Reading a nanobody interface on a DUF6591 domain

The surface this binder covers is mostly strand, with flanking loops, and it mixes hydrophobic and aromatic side chains with charged ones. It belongs to a DUF6591 domain-containing protein from Paratractidigestivibacter sp. All structures and binding outcomes here come from computation, not from measurement.

Target: MWESDSLFKVSIESPRELTELTWPTVGPASVVPAPESTMGKTDVNTSDRYCVWIGNTPIKSYSAYVDKLMSAGFNVDYSRSEKWFKAKNAEGYDILAEYLGYDTMYIWVDVPEE

Starting nanobody (VHH): QVQLQESGGGLVQAGGSLRVSCAASGRPGIIFRMAWFRQAPGKEREFLAAMTHIRTIYYGDSVRGRFTISRDYAKNSVDLQLDGLRPEDTAVYYCAASTDLSWGVGPEDFEYWGQGTQVTVSS

The two are predicted to dock like this:
Amino acid sequence: MWESDSLFKVSIESPRELTELTWPTVGPASVVPAPESTMGKTDVNTSDRYCVWIGNTPIKSYSAYVDKLMSAGFNVDYSRSEKWFKAKNAEGYDILAEYLGYDTMYIWVDVPEE
Amino acid sequence: QVQLQESGGGLVQAGGSLRVSCAASGRPGIIFRMAWFRQAPGKEREFLAAMTHIRTIYYGDSVRGRFTISRDYAKNSVDLQLDGLRPEDTAVYYCAASTDLSWGVGPEDFEYWGQGTQVTVSS
Repeated sequence: MWESDSLFKVSIESPRELTELTWPTVGPASVVPAPESTMGKTDVNTSDRYCVWIGNTPIKSYSAYVDKLMSAGFNVDYSRSEKWFKAKNAEGYDILAEYLGYDTMYIWVDVPEE
Repeated sequence: QVQLQESGGGLVQAGGSLRVSCAASGRPGIIFRMAWFRQAPGKEREFLAAMTHIRTIYYGDSVRGRFTISRDYAKNSVDLQLDGLRPEDTAVYYCAASTDLSWGVGPEDFEYWGQGTQVTVSS
């Protein structure tokens, strides 16, 4: 944490009310392996971006999902820690997968620029 | 490269409200943080607020309770609602963004900056 003269932190609770979610077969999500869990809530869904919370995902399942992403080609310019993963695939799609705690991960996919 | 453009500045009377907006464009990859700073003449650039990609929010203590940050994750935009404005809030308000994971809130922790929008509060 950066030490400053004055800093007032406010966090917004990450988990949303999660329900049954069908992984999209069109748009940005279509190039990303579906997570094992079907409990989620869509945050952003446009032609250029898909962002989603996925529940029922303990840290081990999150880690296995990152392995699945890398096996599916999300291994270009990657960075990985225990709780977050960032990469591109060969076509230039950007992905972020992040474990938020409470058996919940967040997935963010951007289509390539062009 | 991320390009940031602020808007919404102007002249307002003390006690009034104003909303400044910032739109990000270009080819950045995922933006981890978007933030607002301000700089009054003869002063250092001051952190006001930031919002991360996962909705964690930080405010500078001088604006606590008066300013509210919001971020549109589809549009890559960030707004700052300025309420209870005082003449000492007169400054150029700058949008900033970072595509690297870091957790400092100094100017050196942000790679991308807008040109600024002037907010002037009259007494």

Numbering runs sequentially along each chain, without an antibody scheme. At the start, the binder's CDR2 region pairs backbone to backbone with the target strand at F8 and V10, CDR1 lies over target L96 and W108, and CDR3 reaches target W84 and L7. Each round makes one change to the template, meaning the best design so far.

Q: Is the binder predicted to be worse after G26Y than the template is?

A: No, it is predicted to bind better. In CDR1, G26 only grazes target E113, whereas tyrosine lays a ring against it. Binder R27 also gains a salt bridge to target D110, despite nearing the positive target R49, and binder P28 gains a backbone hydrogen bond to target K88. Replacing flexible glycine may help settle the loop. G26Y joins the template.

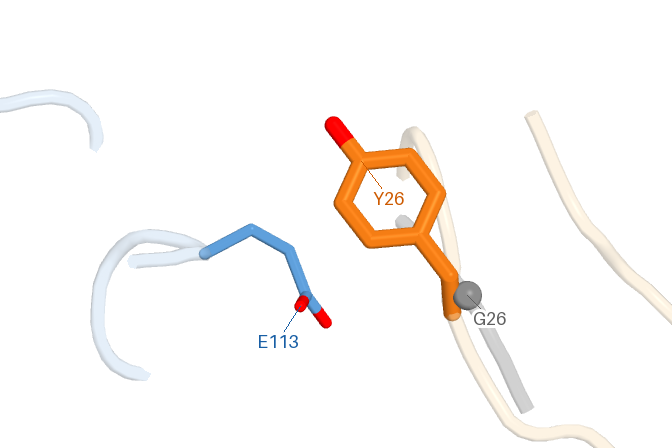
G26Y beside target E113, with the old side chain gray, the new one orange and target residues blue. Dashes in these pictures mark polar contacts in a single prediction; a bond that most other predictions lack is treated as absent in the text.

Q: What is the computed effect of R27F on affinity?

A: Predicted affinity falls sharply. R27, in CDR1, forms salt bridges with target D110 and E113. With phenylalanine, no reliable binding pose emerges. A neutral ring avoids the like charge of target R49, but losing the positive partner for these acids probably costs far more. R27 stays.

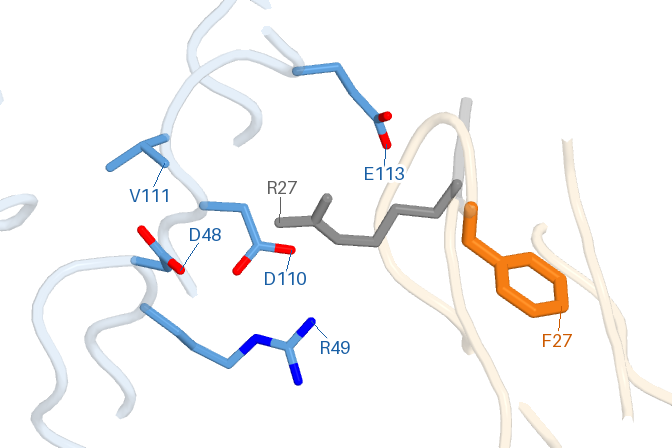
R27F with target D48, R49, D110, V111 and E113.

Q: How is the V105T variant expected to bind compared with the template?

A: It is expected to bind more weakly. Both valine and threonine at this CDR3 position rest against target L7. Their shapes are similar, but threonine swaps a methyl for a hydroxyl, which likely suits a leucine neighbor less well. The template keeps valine.

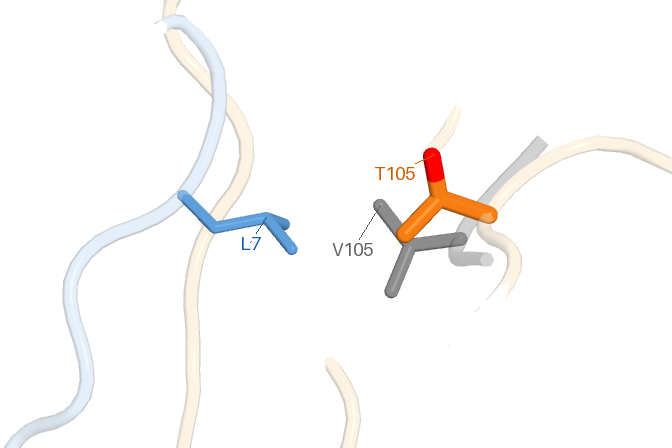
V105T next to target L7.

Q: Does L101I reduce the binder's predicted affinity?

A: No, modelled affinity seems to increase. L101 in CDR3 contacts target W84, and isoleucine keeps that contact while also reaching target K86. Binder T99 loses its backbone hydrogen bond to K86. Branching nearer the backbone may fit the tryptophan ring and the lysine's carbon chain well enough to outweigh that loss. The template now carries G26Y/L101I.

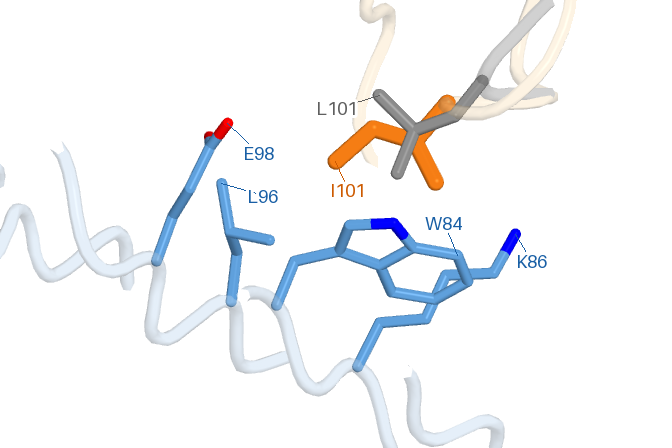
L101I among target W84, K86, L96 and E98.

Q: Does D100E give better predicted affinity than the template has?

A: No, predicted affinity is much poorer. D100 in CDR3 has no lasting contact with the target, and the longer glutamate only brushes target K86. The T99 backbone bond returns, but binder F32 loses its packing against target K86 and L96. The extra length may disturb how CDR3 and CDR1 sit together. The change is dropped.

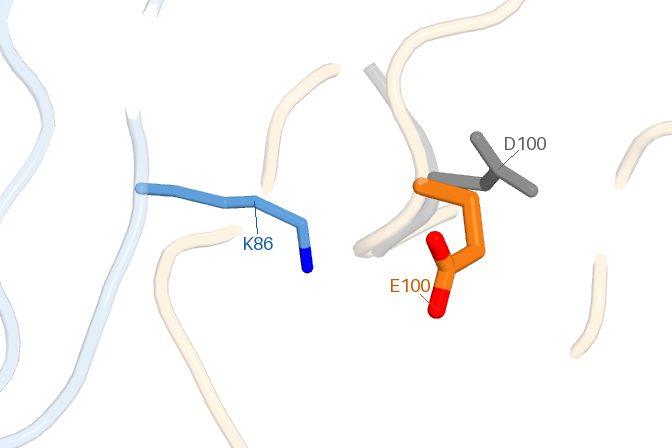
D100E near target K86.

Q: Does T56H make this a worse binder in the model?

A: Yes, it is predicted to bind worse. Threonine and histidine at this CDR2 position both lie against target K9. Binder T99 regains its backbone bond to target K86, while binder R27 loses one to target E113. These shifts give no clear cause, though a larger side chain may sit poorly beside the paired strands. T56 remains.

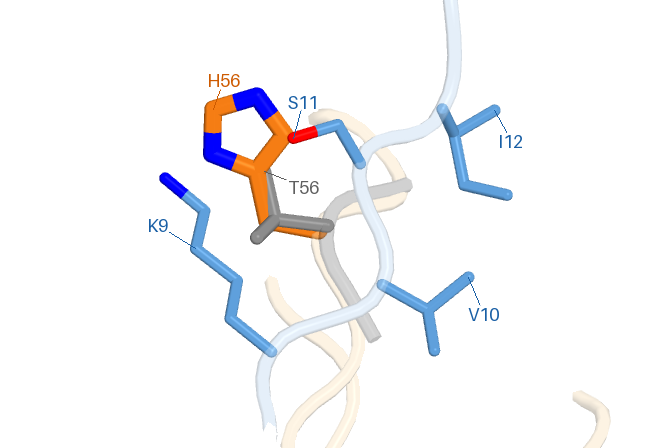
T56H alongside target K9, V10, S11 and I12.

Q: What does R55V do to computed affinity?

A: Computed affinity drops steeply. R55 in CDR2 makes a backbone hydrogen bond with target I12, leans on that residue, and forms a salt bridge with target D43. The valine variant has no dependable docked position. Short and uncharged, valine presumably cannot stand in for arginine's reach and charge. The template is unchanged.

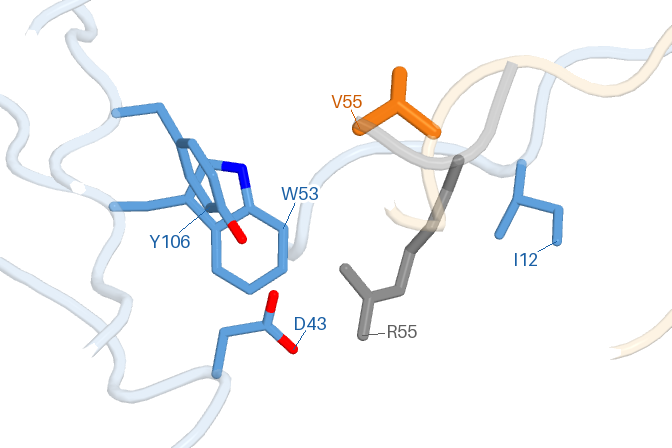
R55V, with the variant overlaid on the template's pose, near target I12, D43, W53 and Y106.

Q: Compared with the template, how does M34A bind in the model?

A: It is predicted to bind much more weakly. Neither methionine nor alanine at this CDR1 position holds a contact with the target. Yet binder R27 loses its salt bridge to target D110 and its packing against E113, and binder I54 leaves target L100. Methionine probably supports the loops from within the nanobody. M34 is retained.

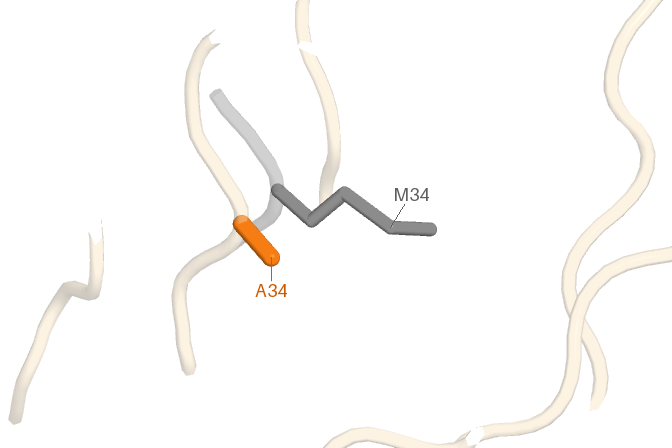
M34A, with no target residue close enough to draw.

Q: Is T99Y predicted to reduce affinity?

A: No, predicted affinity seems steady. Either residue at this CDR3 position only skims target K86. The movement is in CDR1: binder Y26 shifts from target E113 to E114, and binder R27 trades target D110 for a salt bridge with D48, meets V111 and moves clear of R49. One acidic partner may be about as useful as another. The template keeps T99.

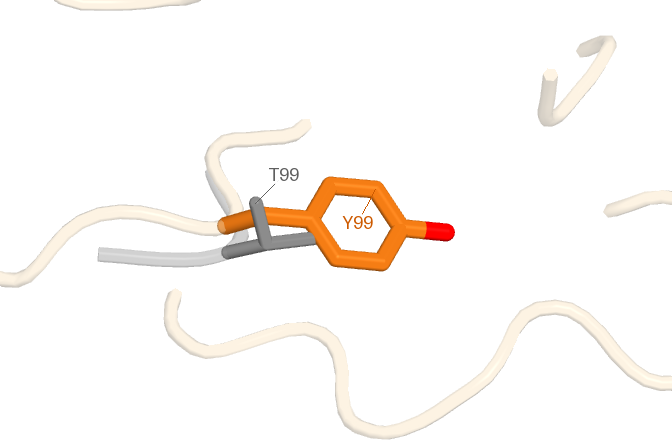
T99Y, with no target residue within drawing range.

Q: Does H53Y improve on the template's modelled affinity?

A: No, modelled affinity is far poorer. H53 in CDR2 nestles against target L96 and W108 and hydrogen-bonds to target E98. With tyrosine, the model cannot place the binder convincingly. The longer side chain probably overfills this spot and cannot reproduce histidine's bonding geometry. H53 stays.

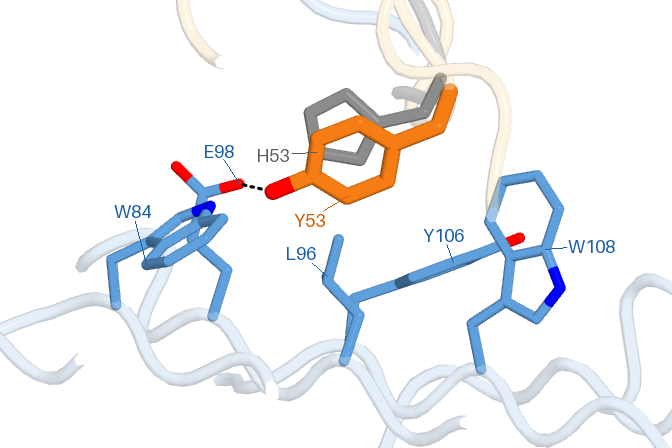
H53Y among target W84, L96, E98, Y106 and W108.

Q: Is the binder expected to be worse after G104E?

A: No, it is expected to bind about the same. Neither glycine nor glutamate at this CDR3 position engages the target steadily, so the new charge is likely left in solvent. Binder T99 recovers its backbone bond to target K86 without evident benefit. The change is not carried forward.

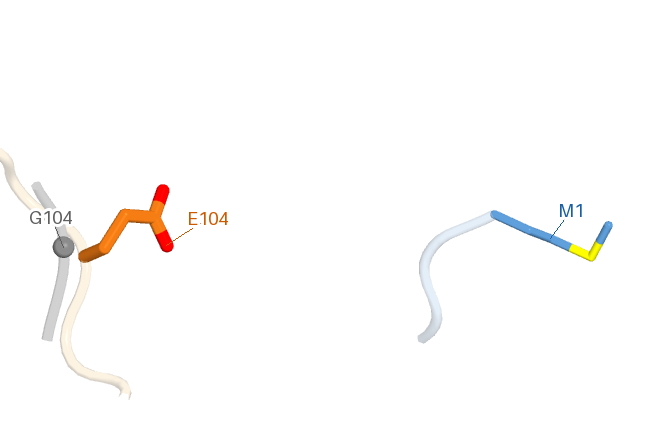
G104E with target M1.

Q: How does D109Y affect predicted affinity?

A: Predicted affinity decreases. This CDR3 position stays off the target as either aspartate or tyrosine, and binder R27 even gains a hydrogen bond to the backbone of target V111. The contacts do not explain the decline, though aspartate may help shape its own loop. The binder keeps D109.

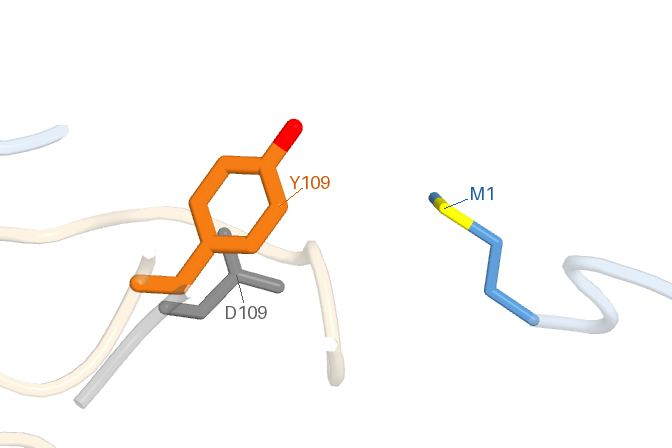
D109Y with target M1.

Q: How does the R27Y variant's computed binding compare with the template's?

A: Its computed binding is far weaker. The CDR1 arginine lies against target D110 and E113, forms salt bridges with both, and makes a backbone hydrogen bond to E113. Tyrosine, like phenylalanine, yields no trustworthy pose. A hydroxyl does not rescue the ring, which suggests that charge, perhaps with flexibility, matters here. R27 stays.

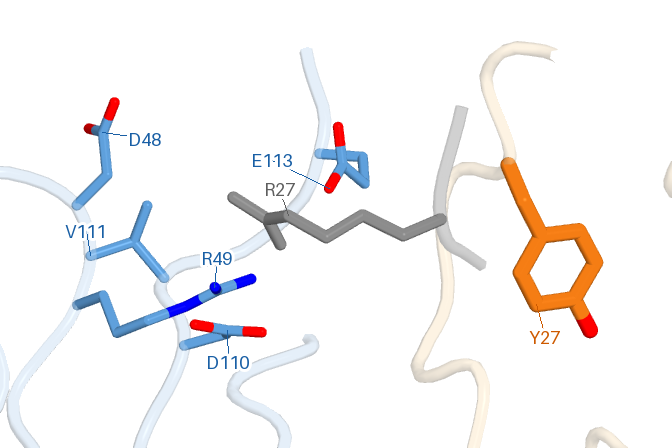
R27Y with target D48, R49, D110, V111 and E113.

Q: Does T56Y lower affinity in the model?

A: Yes, modelled affinity seems to fall a long way. Where threonine in CDR2 touches target K9, tyrosine contacts target V10 and I12 and makes a backbone bond with S11. Binder H53 gains target Y106 and binder R55 forms a salt bridge with target E13, but binder R27 loses its hold on target E113. The bulky ring seems to displace CDR2, so the new contacts may signal a poorer fit. The change is discarded.

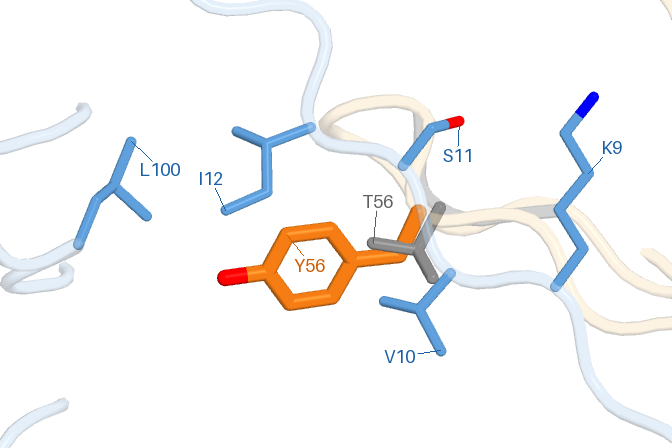
T56Y beside target K9, V10, S11, I12 and L100.

Q: Is T56M predicted to give better affinity than the template?

A: No, predicted affinity is much poorer. Methionine keeps the CDR2 contact with target K9, and binder R27 loses its backbone bond to target E113, which hardly explains so large a drop. Histidine, tyrosine and methionine all trail threonine, suggesting that its small, beta-branched, strand-favoring side chain suits this place. T56 remains.

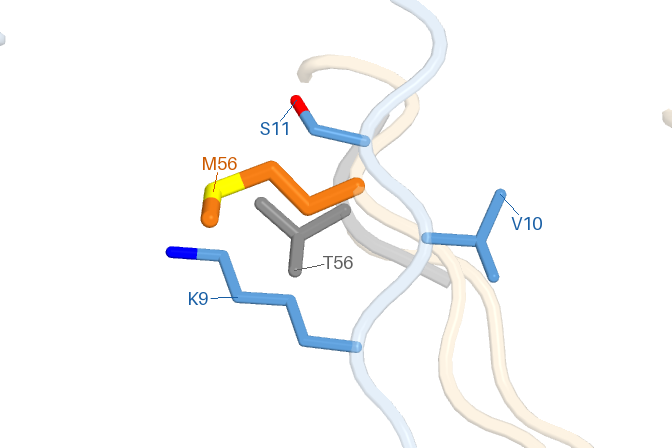
T56M alongside target K9, V10 and S11.

Q: Is this a worse binder, by prediction, after I57V?

A: No, it is predicted to bind about equally well. Both residues at this CDR2 position pair with the backbone of target V10 and rest against V10 and I12. Valine keeps the beta branch and the hydrophobic character, so isoleucine's extra carbon appears dispensable. The template keeps I57.

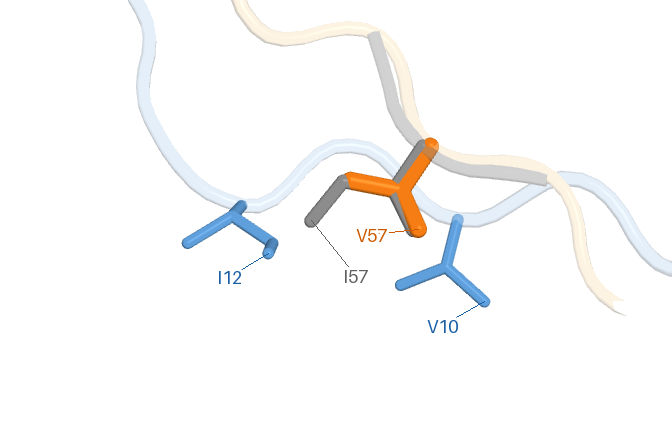
I57V next to target V10 and I12.

Q: What effect is W103D expected to have on affinity?

A: Affinity is expected to increase. Neither residue at this CDR3 position makes a stable target contact, and binder R27 actually loses its backbone bond to target E113. The contacts therefore do not account for the gain. Replacing a large, possibly exposed ring with a small charged group may favor the loop's bound shape. The template becomes G26Y/L101I/W103D.

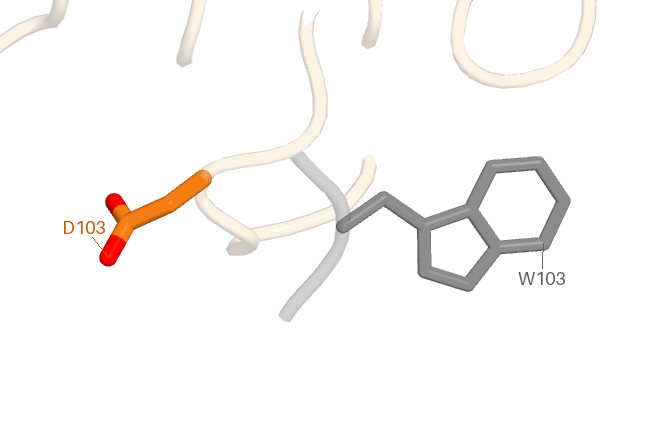
W103D, with the earlier binder overlaid on the variant's pose and no target residue near enough to draw.

Q: How is the R55Y variant predicted to bind relative to the template?

A: It is predicted to bind much more weakly. Tyrosine preserves this CDR2 position's packing against target I12 and W53 and also touches target D43. However, the salt bridge to D43 becomes a plain hydrogen bond, the backbone bond with I12 disappears, and binder R27 loses packing against target E113. Together with valine, this suggests that bulk cannot replace arginine's charge. R55 stays.

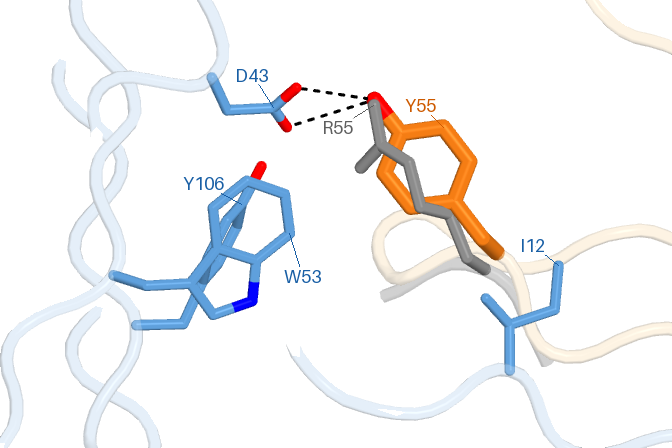
R55Y among target I12, D43, W53 and Y106.

The best design overall is G26Y/L101I/W103D. It is predicted to bind far better than the starting nanobody, and its interface is modelled with confidence.

Final sequence: QVQLQESGGGLVQAGGSLRVSCAASYRPGIIFRMAWFRQAPGKEREFLAAMTHIRTIYYGDSVRGRFTISRDYAKNSVDLQLDGLRPEDTAVYYCAASTDISDGVGPEDFEYWGQGTQVTVSS

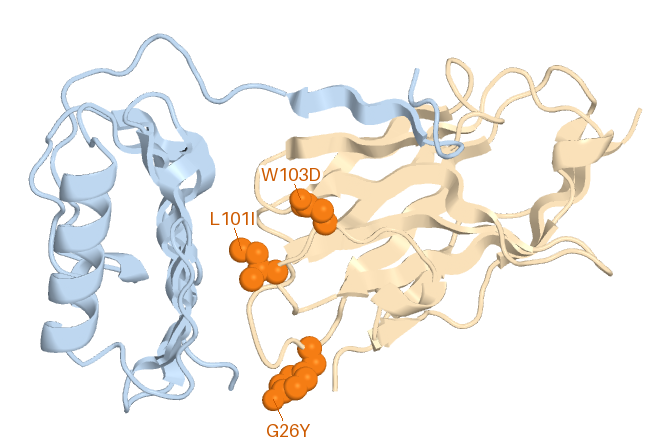
The final complex, with the target pale blue, the binder pale orange and the side chains that differ from the start as orange spheres.

On this target, the predictions favor a binder that pairs its backbone with the stretch from target S6 to I12, through binder R55, I57, Y59 and D61. Beside that pairing, they favor small threonine at binder 56 and either isoleucine or valine at 57. They favor arginine at binder 55 for target D43 and at binder 27 for the acidic loop around target D110 and E113, with tyrosine at binder 26 alongside. Compact histidine at binder 53 suits target L96, W108 and E98, while binder I30 and F32, never varied here, cover the neighboring hydrophobic surface. In CDR3, branched hydrophobic residues are preferred: isoleucine at 101 for target W84 and K86, and valine at 105 for target L7.

The predictions argue against neutral replacements for either arginine, larger side chains at binder 53 or 56, and a polar group at 105. Positions away from the target matter too: the models favor keeping binder M34, D100 and D109, and prefer aspartate to tryptophan at 103, while the changes tried at 99 and 104 make little difference.